Sequence variants of a minibinder against a bacterial cupin

The target is a bacterial Cupin 2 conserved barrel domain protein. The site comprises several strands and their neighbouring loops, and the binder is a 73-residue helical minibinder.

Target sequence: MSSGLTYRSKWGLDWQQIDVHGAAMEKAVLFEGDHGVRSAFFKMPAGLQIPHHTHTKWVQVMVLEGCMQVEQQGSETIRVEGGGVYFLDPGYPHIETALTETIVLVTQGEDRPGWM

Starting binder sequence: QELRFNEDYSNPEIYQLGLAMYAAYKRGGADQRRKAKRLYEDFDRAAKAAGSEEEIERVIYEYSDRLDDIQWL

Structure prediction before any mutation:
């Protein structure tokens, strides 16, 4: 029987080494649920750049610590500091650079038309 | 078994996608390495079998989506 509540403490998270388009970083999965939404923390060393890439899913990124620079064709380059959030529509190539050591919360999912 | 990267892809988008999978295999932790190995093996077979521009585009789309599932960022 489901309790309807799931939680993760920041202590004891399962941090794994990952590579994202040639950029090595750490990822700790928070949730992979049945609702078409998932989330993870990522730690990026200062200066790390994820080169041009595109997502097939929407991605929301909240910067918990540090500063992320985001470049996307047709938009002004932005710099998002701790407490800030950015949202990436699927299908738009972009570049992300951790200007300092940066920790982010990434939430992503597939489009779910009809809610609103 | 150790994956070898296929250096012979002629389509640049296919080549770059393969490199990203291979990098995930070589530099990822245990979970990513296992997922990237399986993904690359499927991708390489599909890329070799794709003969038409339409088939190549489908491989790029499908495997970009599947790679996104193991990277998320």
């Amino acid at each position: 029987m489901s309790s309807g509540l799931t939680y993760r403490s920041k202590w004891g998270l399962d941090w794994q080494q990952i590579d994202v388009h040639g950029a090595a970083m750490e990822k700790a999965v928070l949730f992979e649920g049945d609702h078409g939404v998932r989330s993870a923390f990522f730690k990026m060393p200062a200066g790390l750049q994820i080169p041009h890439h595109t997502h097939t899913k929407w991605v929301q990124v909240m910067v918990l610590e540090g500063c992320m620079q985001v470049e996307q064709q047709g938009s002004e380059t932005i710099r998002v500091e701790g407490g800030g959030v950015y949202f990436l529509d699927p299908g738009y190539p972009h570049i992300e650079t951790a200007l300092t050591e940066t920790i982010v919360l990434v939430t992503q999912g597939e489009d779910r038309p009809g809610w609103m | 078994q150790e994956l070898r990267f296929n250096e012979d892809y002629s389509n640049p988008e296919i080549y770059q996608l393969g490199l990203a999978m291979y990098a995930a295999y070589k530099r990822g932790g245990a979970d990513q390495r296992r997922k990237a190995k399986r993904l690359y093996e499927d991708f390489d077979r599909a890329a070799k079998a794709a003969g038409s521009e339409e088939e190549i585009e489908r491989v790029i789309y499908e495997y970009s989506d599947r790679l996104d599932d193991i990277q998320w960022l």

All structures and binding changes are computed from modelled interfaces, not measured. Each mutant is made from, and compared with, the parent sequence, meaning the best binder so far.

The first mutant combines A23N and R27N. Binder Ala23 grazes target Asp19 and Gly22, and binder Arg27 forms a salt bridge with Asp19. The substitutions are predicted to be roughly neutral with respect to affinity, and the parent sequence stands. Asn27 hydrogen-bonds to Asp19, which may compensate for the lost bridge.

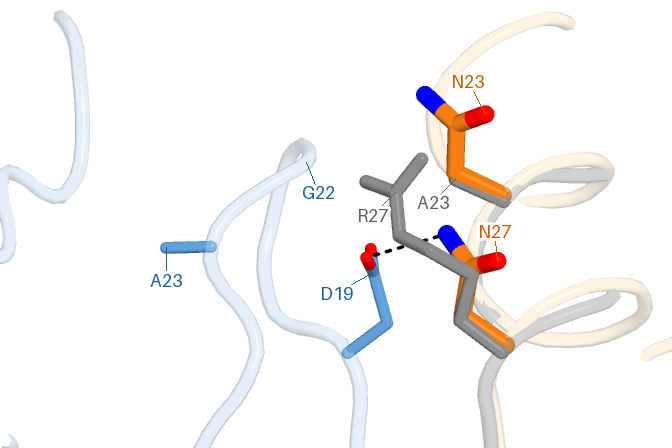
R27N and A23N near target Asp19, Gly22 and Ala23, with old side chains gray, new ones orange and target residues blue. Dashes in these pictures mark polar contacts in a single prediction; only those that persist from model to model count as bonds in the text.

Q32M and L73Q replace a glutamine touching target Ile18 and the Asp19 backbone, and a leucine resting against target Met25, Phe42 and Ile50. In the model, they make the binder bind worse. No reliable pose emerges, but losing a hydrogen bond and hydrophobic packing could be responsible.

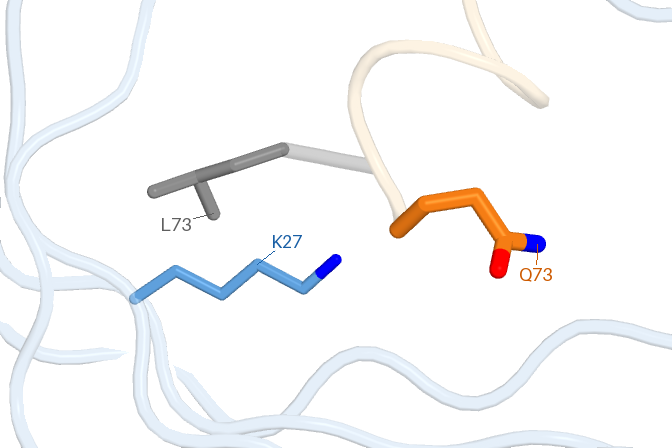
L73Q near target Lys27, with the old binder laid onto the new pose.

D68R and Q71E alter helix 3, where Asp68 hydrogen-bonds to target His55 and Thr56, and Gln71 to target Asp19 and His21. The pair is expected to impair binding. The geometry is uncertain, although both changes alter charge and may disturb these bonds.

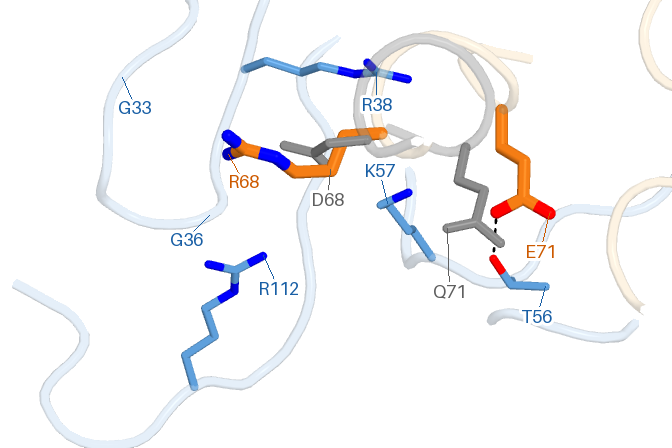
Q71E and D68R near target Arg38, Thr56 and Lys57, with the old binder laid onto the new pose.

R27Y and G29Y replace the arginine paired with target Asp19 and a loop glycine bonded backbone to backbone with target Gln17. The substitutions reduce predicted affinity. The binder cannot be placed with confidence, and two rings may be too bulky beside this strand.

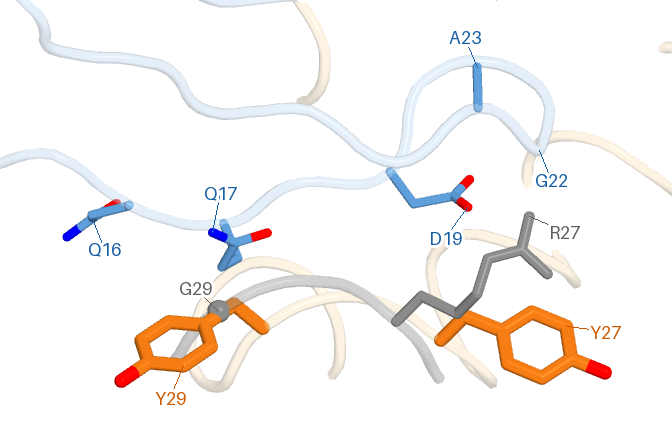
R27Y and G29Y near target Gln16, Gln17 and Asp19.

A23G and W72T shrink the alanine near target Asp19 and a tryptophan lying against target Lys27, Val29, Glu32, Arg38, Gln108 and their neighbours. They make the binder bind better in the model, and this mutant becomes the parent sequence. Gly23 has no steady contact, while Thr72 meets target Phe42 and Val106. The pose shifts, and binder Arg27 trades target Asp19 for the His52 backbone. Threonine may suit these partly polar surroundings better than a large ring, though neither change is tested alone.

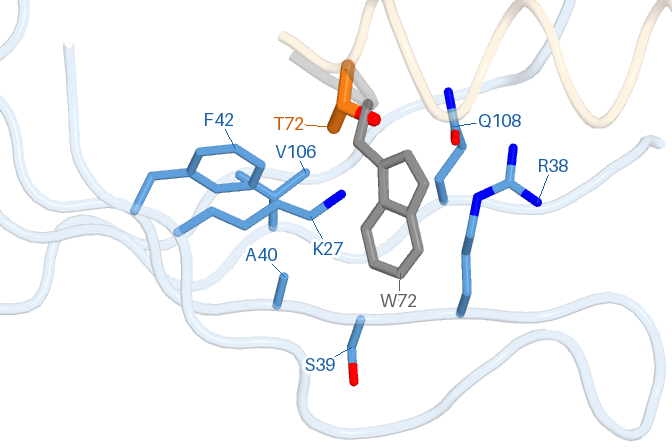
W72T near target Lys27, Arg38, Phe42, Val106 and Gln108.

N11D and E55D affect a loop residue and a helix 3 residue, neither in steady contact with the target. They are expected to make little difference to binding and are not kept. Neither aspartate engages the target, which likely explains the result.

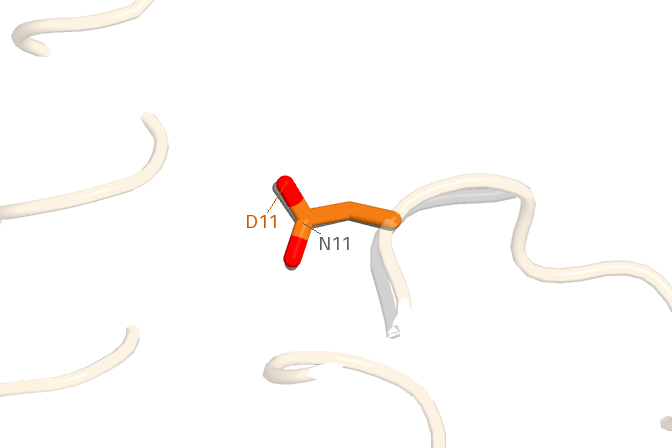
N11D, with no target residue close enough to be drawn.

D31H and D69E replace one aspartate touching target Ile18 and Asp19 and another forming salt bridges with target Lys27 and Arg38. The substitutions are about neutral for computed affinity and are not carried forward. His31 keeps the contacts without a negative charge beside Asp19, while Glu69 loses the bridges. The two effects may cancel.

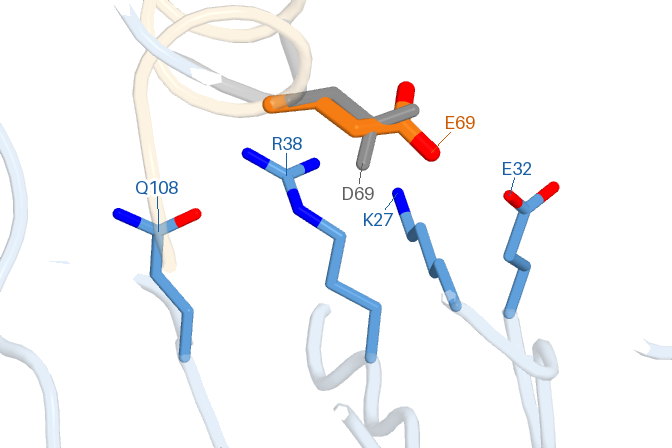
D69E near target Lys27, Glu32, Arg38 and Gln108.

R27L and Y61R remove an arginine contacting target His21 and the His52 backbone, and a tyrosine hydrogen-bonded to target Glu110. The modelled binder binds far worse. Its pose is unresolved, so lost hydrogen bonding is only a possible cause.

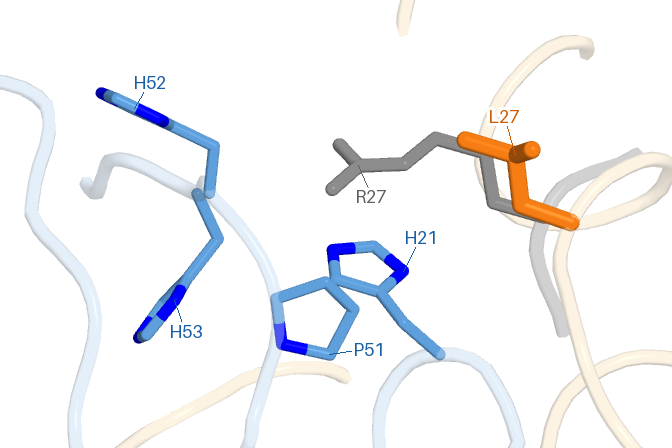
R27L near target His21, Pro51, His52 and His53.

Y61H and D68Y change the same tyrosine and the aspartate that now nestles against target His55, Thr56 and Lys57. The pair is predicted to impair binding severely. There is no dependable pose, but a ring at binder position 68 may fit poorly where a short carboxylate bonds to the target loop.

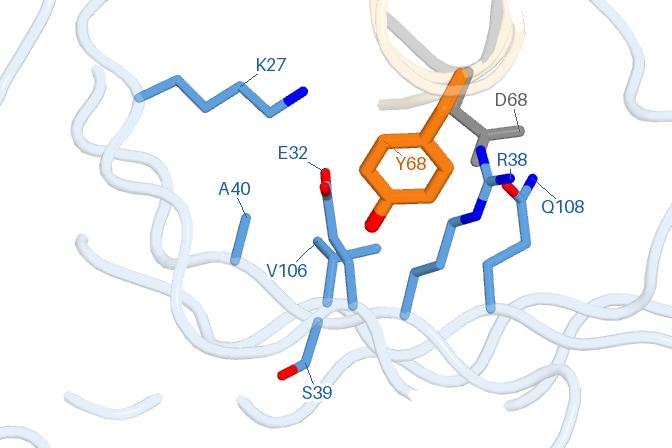
D68Y near target Lys27, Glu32, Arg38 and Gln108, with the old binder laid onto the new pose.

G28F and Q71N replace a loop glycine skimming target Asp19 and Gly22 and the glutamine against target His21. The substitutions sharply reduce computed affinity. The new contacts are uncertain. Phenylalanine may strain the binder loop, or asparagine may lack the necessary reach.

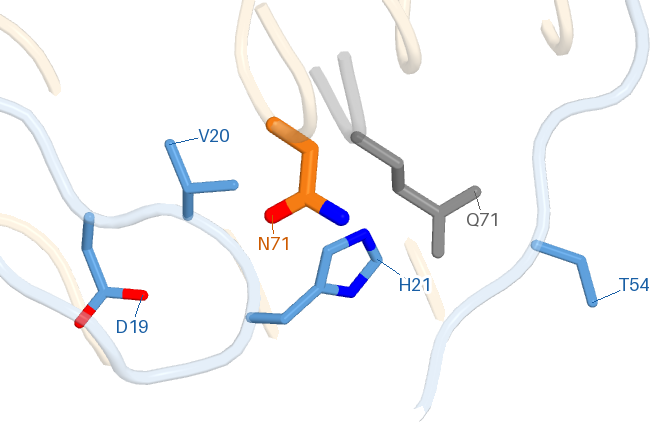
Q71N near target Asp19, Val20, His21 and Thr54.

R27L and D68G remove the side chains that hydrogen-bond to target His52 and to target Thr56 and Lys57, respectively. They make the binder bind far worse in the model, with no trustworthy pose. Both replacements lack polar side chains, and glycine may also loosen helix 3.

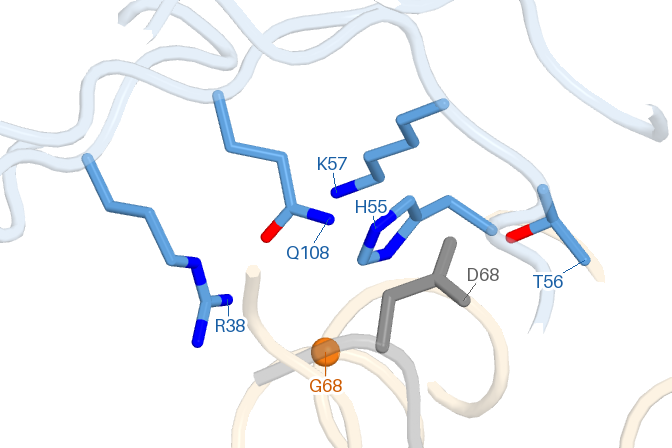
D68G near target His55, Thr56 and Lys57.

Q32F and Q71H replace two glutamines that lie against target His21, with Gln32 also hydrogen-bonding to it. The pair is expected to impair binding greatly. The complex is poorly defined, although phenylalanine's inability to form side-chain hydrogen bonds offers one explanation.

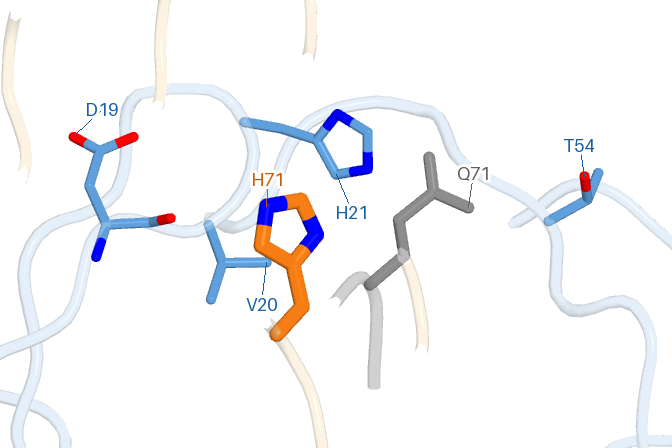
Q71H near target Asp19, Val20, His21 and Thr54.

A20S and D31E change a helix 1 alanine with no steady contact and the helix 2 aspartate beside target Ile18 and Asp19. The substitutions enhance predicted affinity and enter the parent sequence. Ser20 hydrogen-bonds to target His21, and Glu31 sits away from Asp19, though near target Asp14. The pose shifts again, restoring the bonds from binder Arg27 to target Asp19 and from binder Gly29 to target Gln17. The new hydrogen bond and better charge pairing at Asp19 may both contribute.

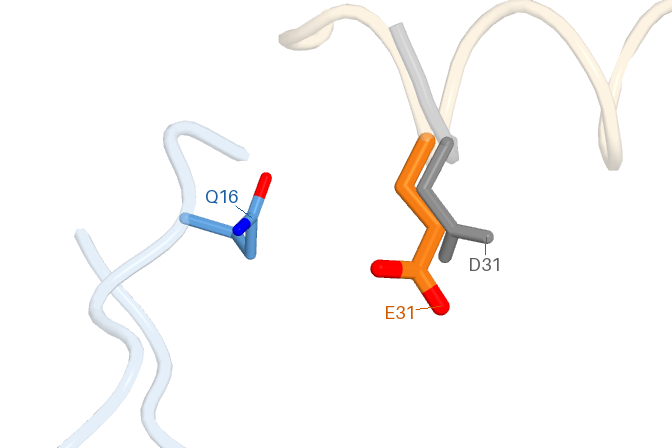
D31E near target Gln16, with the old binder laid onto the new pose.

D68T and L73T replace the aspartate now bonded to target His55 and Gln108 and the leucine against target Phe42, Ile50 and Val106. The binder is predicted to bind far worse. Thr68 only brushes target Thr54 and Gln108, while Thr73 moves to target Lys27 and Arg38. Losing both the His55 bond and the hydrophobic packing is the likely cost.

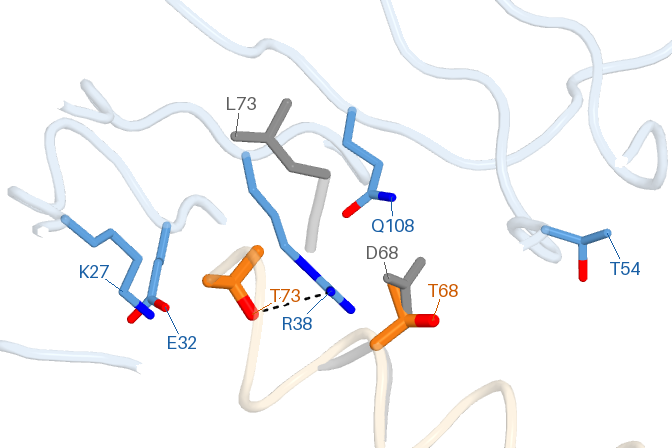
L73T and D68T near target Lys27, Arg38, Thr54 and Gln108, with the old binder laid onto the new pose.

D68H and Q71M change that aspartate and the glutamine hydrogen-bonded to target His21 and the Asp19 backbone. They are expected to impair binding severely. No pose is convincing, but histidine lacks the negative charge, and methionine is unlikely to reproduce the amide's bonds.

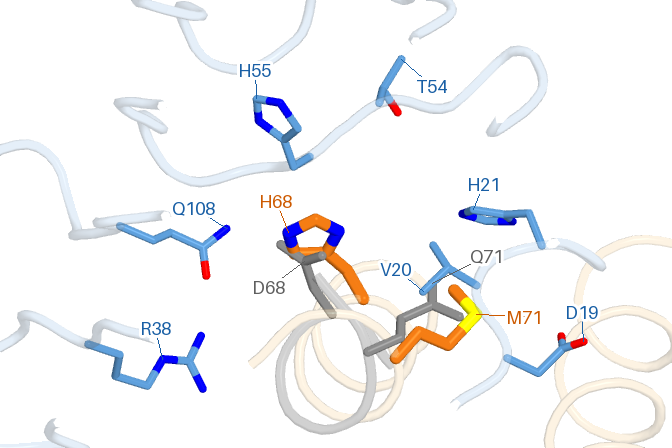
Q71M and D68H near target Asp19, His21, His55 and Gln108.

G23R and Q71H replace a glycine just within reach of target Asp19 and the same glutamine, which also leans on target Val20. The substitutions enhance computed affinity and are carried forward. Arg23 makes only glancing contact, His71 lies against target Val20 and His21, and binder Thr72 gains packing against target Arg38 and a hydrogen bond to Gln108. The end of helix 3 may be better seated. The earlier loss with Q71H could therefore reflect Q32F or the different parent sequence.

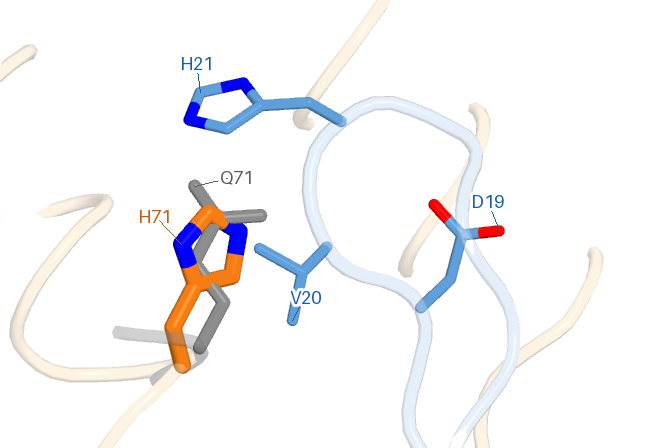
Q71H near target Asp19, Val20 and His21.

D65K and L67K replace an aspartate that hydrogen-bonds to target Thr56 and pairs with Lys57, and a leucine grazing target His21. In the model, they make the binder bind far worse. Lys65 retains only packing against Thr56, Lys67 stays peripheral, and binder Ser20 loses its contact with His21. Repulsion from target Lys57 plausibly contributes.

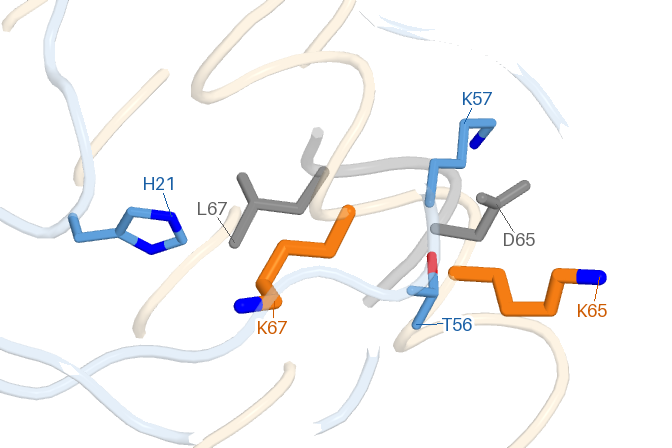
D65K and L67K near target His21, Thr56 and Lys57.

The best design is the mutant that introduces G23R and Q71H. It differs from the starting binder by A20S, A23R, D31E, Q71H and W72T, and is predicted to bind far better, with a confidently modelled interface.

Final binder sequence: QELRFNEDYSNPEIYQLGLSMYRAYKRGGAEQRRKAKRLYEDFDRAAKAAGSEEEIERVIYEYSDRLDDIHTL

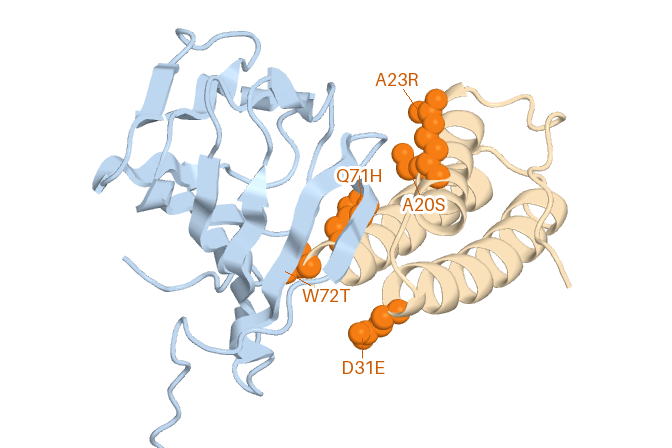
The final complex, with the target pale blue, the binder pale orange and side chains that differ from the start as orange spheres.

Because the changes come in pairs, preferences at individual positions are inferences. Along helix 3, the predictions favor aspartates at binder positions 65, 68 and 69, facing target His55, Thr56, Lys57 and Arg38. Every mutant that replaces Asp68 fares worse. Around these acids, they favor binder Tyr61 against target Thr56, His71 against target Val20 and His21, a small polar Thr72 beside target Gln108, and a hydrophobic Leu73 at the terminus.

Along the target stretch from Gln16 to His21, the predictions favor hydrogen-bonding or salt-bridging partners in binder Ser20, Arg27, Glu31 and Gln32, with glycines at loop positions 28 and 29. Asparagine appears tolerated at binder position 27, at least in the starting design. The predictions disfavor aromatic residues in the glycine loop, hydrophobic replacements at binder positions 27 and 32, polar replacements for Leu73, and positive charge at binder positions 65 and 68.